The surface covered by the binder lay mostly along the N-terminal helix of the target, a DUF1919 domain-containing protein from Lactobacillus, and extended onto a second helix and nearby loops. It combined hydrophobic and aromatic side chains with several basic ones. The binder was a 67-residue miniprotein with three helices. All structures and binding outcomes described here were computed, not measured.

Target sequence: MKKELIEKIDKIGRYFKDSRDIKRLENKDFTIFSSNCIGGIMYHNLHLKFLSPTINLWIEPADYVAMLRDPKKYFVSGKMVEVKDSTLPYPVGSIYGKRIYGEHYKNFEELSFKWDQRVQRINWNNIYVFFIERDGATIEDLTNFDTLPFNKVVFTKKEYPELKNSIVLPNTFDNEKNEVNNLCGKINRFSRLRYIDEFDYVNFFNNGSIILKK

Starting binder sequence: MSEEYKRLLSGFMKYIDARYSHPDPGPPPTRKQLKFILKNMRKDVIATGDPDLVEYFDELMDDILSQ

Predicted complex (target, then binder):
């Protein structure tokens, strides 16, 4: 069946791509902070354990940047409490008023448990942070992100000469929403390659370079 | 020959699945087995009648075998 054949082709292609990436990866104990699911995807592709609480969840742009300005406050000292009056079909937590949207968690107990477990895994000396110009992110949010004291990259909808740590990924402009598209999405119908795979994240983890995958 | 292809491909799919999990996988296919798998997969790809898929698969196969 054509669909089953495509799935096997995708699996084989993914395997060889990830195997090459794993072979050239030198830095293997990094913590990824991200406001969405791309961090978990990169860990998975590289066959690495999750060393971060920001996995399979979403944080609003301004809140995410603010949390990264004082990460010990939110990740070490802060305690997640449940937002009980949420109408969303997934749990929502709060840490000092910053909301954590547990989009891929069954309930708050799972979200809170996984968050606390993974906070203990943060490698504070080896942090790489990601941001995306979507979900209402403003130029102020991008500018504030660009000043954070981490190895960092923001995926933007266009070139911004004033940003030092940004890159535009091929074919990621969402014309209808005037923002970067879902980078977790697949590039084409034959491949499990996602838009995030256009970024050379192995080179980024190894030496901080912000370049496209060749 | 068709049955050997199905057996080798199934084994490779299982190996890949295990590689993305915690269990220790069995050995990967040899290069000779890999070429045999890809050559036979190409026949199935052509049979789909999708020229874009044929082109994509040929590029992938060249990339894999150039290693």
């Amino acid at each position: 069946m054509k669909k089953e054949l495509i799935e096997k082709i995708d699996k084989i292609g993914r395997y060889f791509k990830d195997s090459r990436d794993i072979k050239r990866l030198e830095n293997k104990d990094f913590t990824i902070f991200s406001s969405n699911c791309i961090g978990g995807i990169m860990y998975h592709n590289l066959h690495l354990k999750f060393l971060s609480p920001t996995i399979n969840l979403w944080i609003e742009p301004a809140d995410y940047v603010a949390m990264l300005r004082d990460p010990k406050k939110y990740f070490v000292s802060g305690k997640m409490v449940e937002v009980k009056d949420s109408t969303l079909p997934y749990p929502v937590g709060s840490i000092y008023g910053k909301r954590i949207y547990g989009e891929h968690y069954k309930n708050f107990e799972e979200l809170s448990f996984k968050w606390d477990q993974r906070v203990q895994r943060i490698n504070w000396n080896n942090i790489y942070v990601f941001f995306i110009e979507r979900d209402g992110a403003t130029i102020e949010d991008l500018t504030n992100f660009d000043t954070l004291p981490f190895n960092k990259v923001v995926f933007t909808k266009k070139e911004y000469p004033e940003l030092k740590n940004s890159i535009v990924l091929p074919n990621t402009f969402d014309n209808e929403k005037n923002e970067v598209n879902n980078l977790c999405g697949k590039i084409n119908r034959f491949s499990r390659l996602r838009y995030i795979d256009e970024f050379d994240y192995v080179n980024f983890f190894n030496n901080g370079s912000i370049i496209l995958k060749k | 020959m068709s049955e050997e292809y199905k057996r080798l491909l199934s084994g490779f799919m299982k190996y890949i699945d295990a590689r993305y999990s915690h269990p220790d996988p069995g050995p990967p296919p040899t290069r000779k087995q890999l070429k045999f798998i890809l050559k036979n997969m190409r026949k199935d790809v052509i049979a789909t009648g999708d020229p874009d898929l044929v082109e994509y698969f040929d590029e992938l196969m060249d990339d894999i075998l150039s290693q």

## Step 1: D52A, I64W and Q67K

It seemed that D52A, I64W and Q67K together left predicted affinity far lower. In and just beyond the binder's third helix, Asp52 had formed a salt bridge with target Arg189 and touched Phe190, while Ile64 and Gln67 had rested against target Phe16 and Arg20, respectively. The variant could not be placed reliably on the target, so its contacts offered no explanation, and it was discarded.

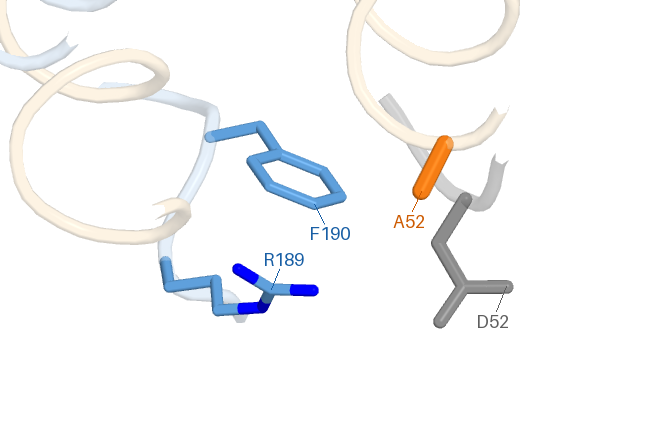
D52A near target Arg189 and Phe190, with the variant laid onto the earlier design's pose (old side chain gray, new orange, target residues blue). Here and below, any dashes link polar atoms that lie close in one sampled model; the text follows the consensus of the predictions, so the two can differ.

## Step 2: D52W

As for D52W alone, the binder was predicted to bind about as well as before. Tryptophan only grazed target Phe190, and the salt bridges from binder positions 50 and 52 to target Arg189 both disappeared. These exposed ion pairs apparently contributed little, although Asp52 was retained.

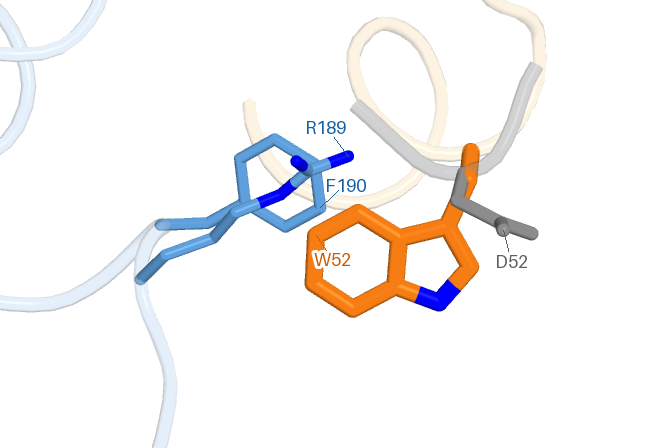
D52W with target Arg189 and Phe190.

## Step 3: Y15L and R19I

Y15L and R19I left the modelled hold on the target looser than in the starting design, and were dropped. In the binder's first helix, Tyr15 had hydrogen-bonded to the target's own Tyr15, and Arg19 to target His47. The aliphatic replacements still touched these rings but made neither bond, and may have suited an aromatic patch less well.

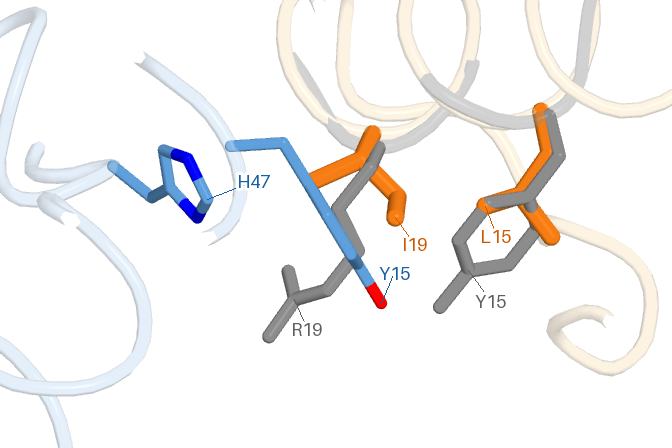
Y15L and R19I with target Tyr15 and His47.

## Step 4: R19H

R19H appeared to leave predicted affinity higher, giving a new best design so far. Where arginine had contacted only target His47, histidine lay against target Tyr15 and kept a hydrogen bond to His47, now involving backbone. A compact, polar ring plausibly fitted this spot better than a long cation, even though binder Tyr20 lost contact with His47.

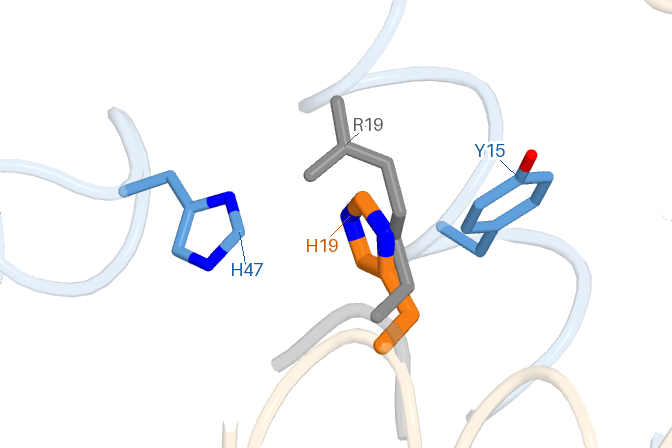
R19H with target Tyr15 and His47.

## Step 5: Y15Q and Q67E

With Y15Q and Q67E, the binder ended up binding worse in the prediction, and neither was kept. Gln15 preserved the hydrogen bond to target Tyr15 but gave up the packing, which suggested that the bond alone was insufficient. Glu67 also lost glutamine's marginal contact with target Arg20, while binder Asp63 gained a salt bridge to target Arg192.

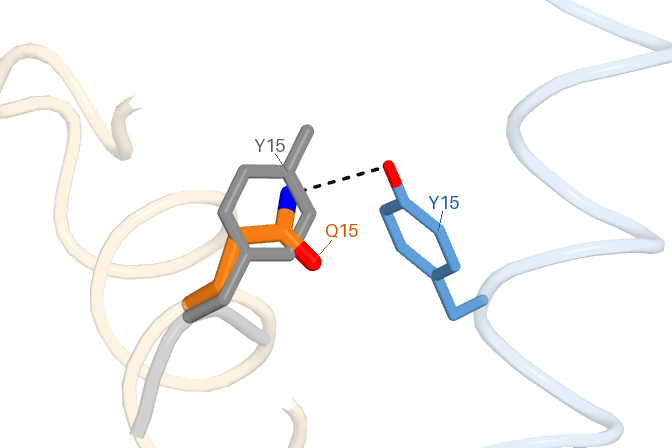
Y15Q with target Tyr15.

## Step 6: H22Y

H22Y loosened the computed hold relative to the best design so far and was set aside. In the loop after the binder's first helix, tyrosine merely brushed target His47, as histidine had. Farther away, binder Asp52 lost contact with target Phe190 and Asp63 paired with target Arg192, but neither shift clearly explained the decline.

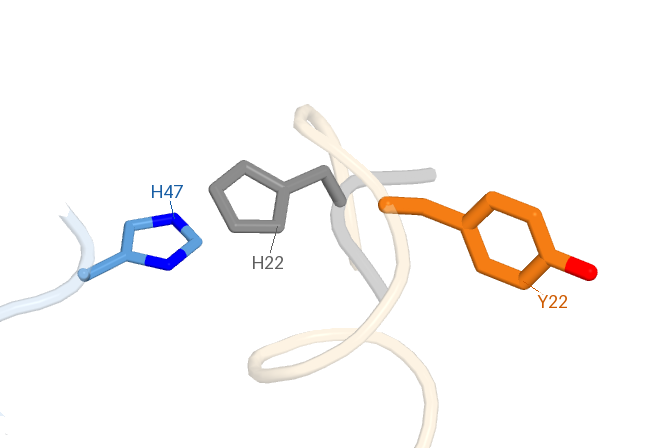
H22Y with target His47.

## Step 7: S10D and Y15F

It seemed that S10D and Y15F raised predicted affinity, and both were carried forward. Binder position 10, in the first helix, had no lasting target contact before or after. Phe15 continued to pack against target Tyr15 without the hydrogen bond, implying that the ring mattered more than its hydroxyl. Asp10 might have complemented the basic surface from a distance, so the credit could not be divided.

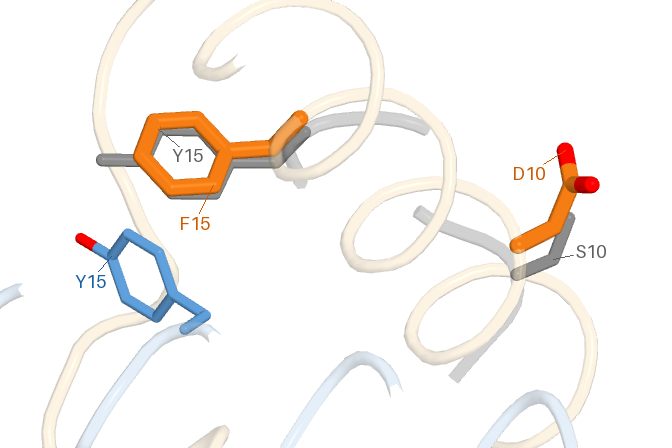
Y15F and S10D, with target Tyr15.

## Step 8: K14R, H22Y and P27E

As for K14R, H22Y and P27E, the binder was expected to bind far worse, and the set was rejected. Binder Tyr22 now settled against target His47 and Tyr20 against target Tyr15, while positions 14 and 27 stayed clear of the target. The contacts did not account for the loss; removing Pro27 may have made the loop more flexible.

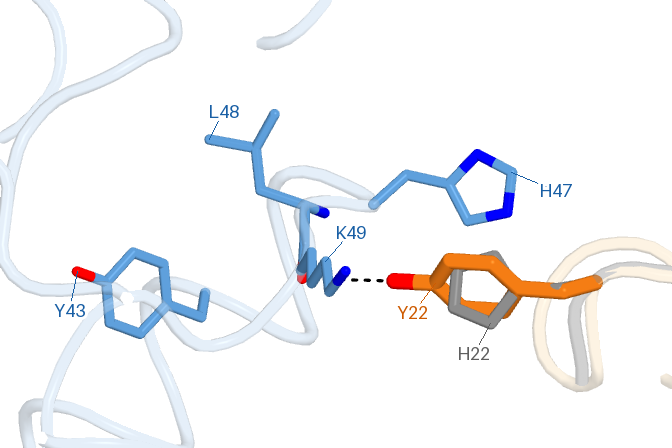
H22Y with target Tyr43, His47, Leu48 and Lys49.

## Step 9: H22Q

H22Q left the predicted grip looser than that of the best design so far and was not adopted. Glutamine, like histidine, scarcely reached target His47, and binder Tyr20 gained a hydrogen bond to the backbone of target Arg14. Nothing in these contacts explained the result.

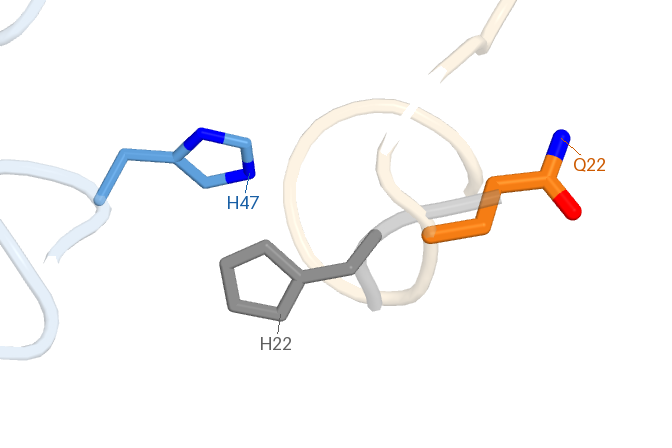
H22Q with target His47.

## Step 10: Y20R

Y20R appeared to lower computed affinity, so Tyr20 stayed. This tyrosine in the binder's first helix had hydrogen-bonded to target Asp18 and lain against His44. Arginine formed a salt bridge with Asp18, hydrogen-bonded to His44 and reached His47, but binder His19 lost its hydrogen bond to His47. The new polar contacts perhaps failed to repay that loss and the cost of ordering and desolvating a long, charged side chain.

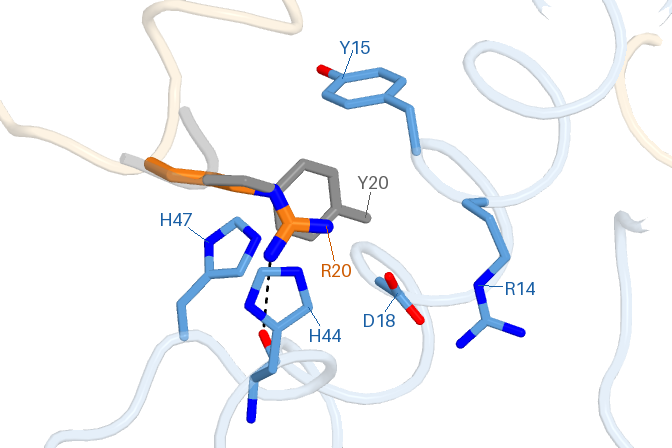
Y20R with target Arg14, Tyr15, Asp18, His44 and His47.

## Step 11: H22Y, P23E and D44E

With H22Y, P23E and D44E, the binder ended up with better predicted binding and became the best design so far. Binder Tyr22 now nestled against target His44, His47 and Leu48 and hydrogen-bonded to the Leu48 backbone. Binder Tyr20 added packing against target Tyr15 and backbone hydrogen bonds with Arg14 and His44. Glu23 made no stable target contact, and Glu44, in the binder's second helix, touched target Leu5 as aspartate had.

Since H22Y had accompanied losses twice before, its value seemed to depend on context. Replacing the adjacent proline may have let the loop seat the ring, although P23E was never tested alone.

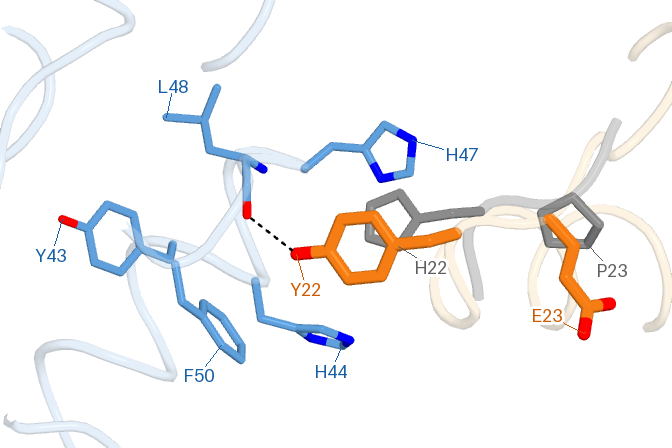
H22Y and P23E with target Tyr43, His44, His47, Leu48 and Phe50.

## Step 12: I16Y, H19N and T48L

I16Y, H19N and T48L left the modelled hold far looser and were discarded. Binder Ile16, in the first helix, had fitted against target Lys11, Ile12 and Tyr15; the bulkier tyrosine lost Ile12. Asn19 only skimmed target Tyr15 and His47, without histidine's hydrogen bond, and binder Tyr22 parted from target His44 and lost its bond to Leu48. Leu48 of the binder's second helix added target Leu5 to the existing Lys2 contact, but this presumably could not offset the disturbed aromatic patch.

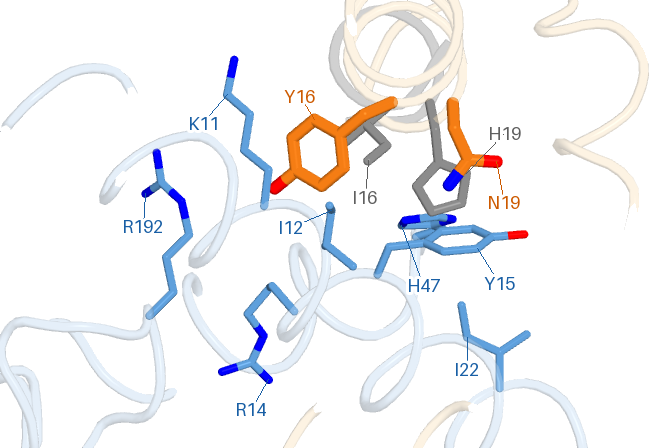
I16Y and H19N with target Lys11, Ile12, Tyr15 and His47 among the residues drawn.

## Step 13: F57R, L60K and D63R

It seemed that F57R, L60K and D63R left predicted affinity much lower, and none was kept. All three put positive charge on the binder's third helix. Arg57 still touched target Ile9, a hydrophobic partner probably better served by phenylalanine. Lys60 lost leucine's packing against target Gly13 and Arg192, only grazing Leu193. Arg63 faced target Arg20, replacing a salt bridge with like charges. Repulsion and poorer packing probably both contributed.

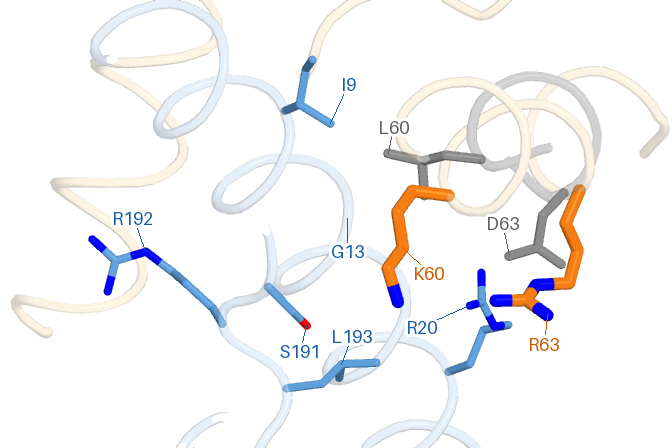
L60K and D63R with target Ile9, Gly13, Arg20, Ser191, Arg192 and Leu193.

## Step 14: H19Y, Y22Q and A47E

As for H19Y, Y22Q and A47E, computed binding was worse, and the best design so far stood. Binder Tyr19 kept histidine's packing against target Tyr15 and His47 but not its hydrogen bond. Gln22 hardly reached target His47 and Leu48, giving up the tyrosine's packing and backbone bond. Position 47, in the binder's second helix, made no persistent contact either way, so the losses at 19 and 22 were the likelier causes.

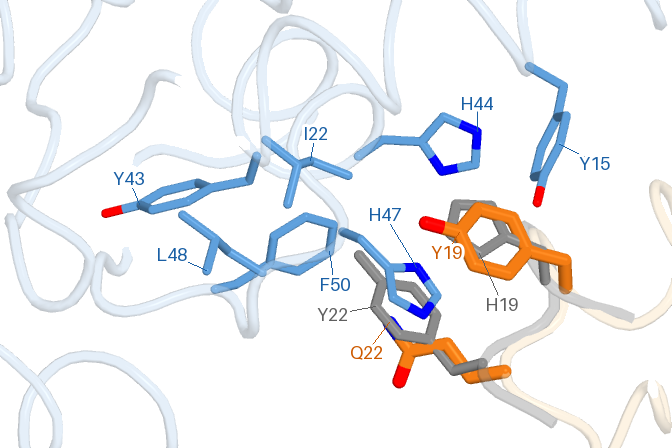
H19Y and Y22Q with target Tyr15, His44, His47 and Leu48 among the residues drawn.

## Step 15: Y22S and D50Y

Y22S and D50Y weakened the predicted hold and were not retained. Binder Ser22 kept just a faint contact with target His47, probably being too short to span the patch, and Tyr20 lost its backbone hydrogen bonds. In the binder's next loop, Tyr50 still touched target Lys2 but traded salt bridges with Lys2 and Arg189 for a hydrogen bond to Lys2. Either substitution could have contributed.

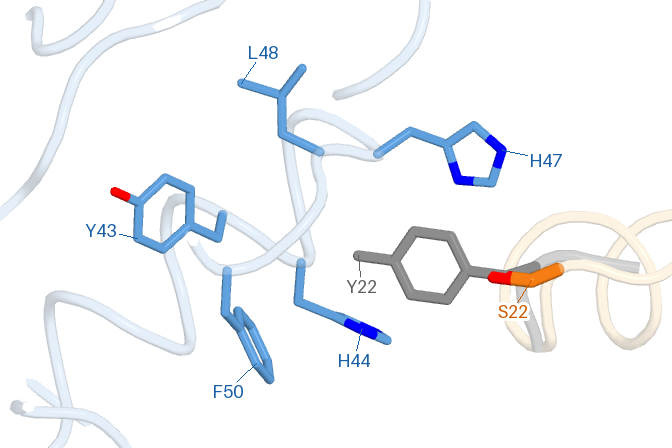
Y22S with target Tyr43, His44, His47, Leu48 and Phe50.

## The resulting design

The best design overall came from step 11 and carried S10D, Y15F, R19H, H22Y, P23E and D44E. It was predicted to bind far better than the starting design, with a confidently modelled interface.

Final binder sequence: MSEEYKRLLDGFMKFIDAHYSYEDPGPPPTRKQLKFILKNMRKEVIATGDPDLVEYFDELMDDILSQ

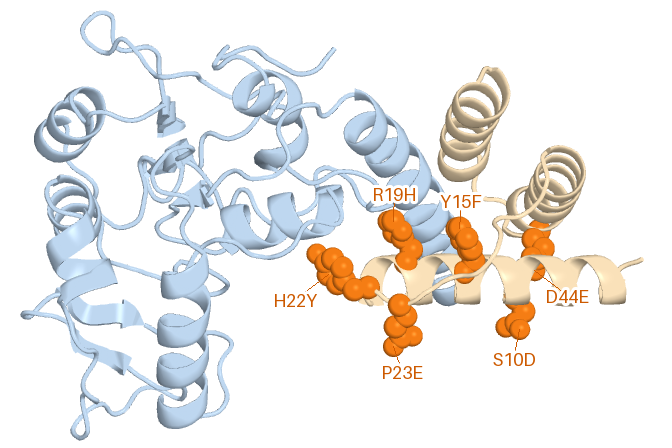
The final complex, with the target in pale blue, the binder in pale orange and side chains that differ from the start as orange spheres.

The predictions favored rings against target Tyr15, His44, His47 and Leu48: phenylalanine at binder position 15, histidine at 19, tyrosine at 20, and tyrosine at 22 when accompanied by Glu23 and Glu44. Along the target's N-terminal helix, binder Phe12, Met13, Ile16, Leu34, Met41, Leu53, Tyr56, Phe57, Leu60 and Ile64 formed a largely hydrophobic face, although none was varied alone. Around it, binder Asp17, Asp50, Asp52 and Asp63 met the target's lysines and arginines, with Asp52 apparently replaceable.

The predictions disfavored designs with positive charge at binder positions 20, 57, 60 and 63, a bulky ring at 16, or non-aromatic side chains at 15, 19 and 22. Much of this evidence came from combined substitutions, but overall it favored well-seated rings and a hydrophobic face with an acidic rim.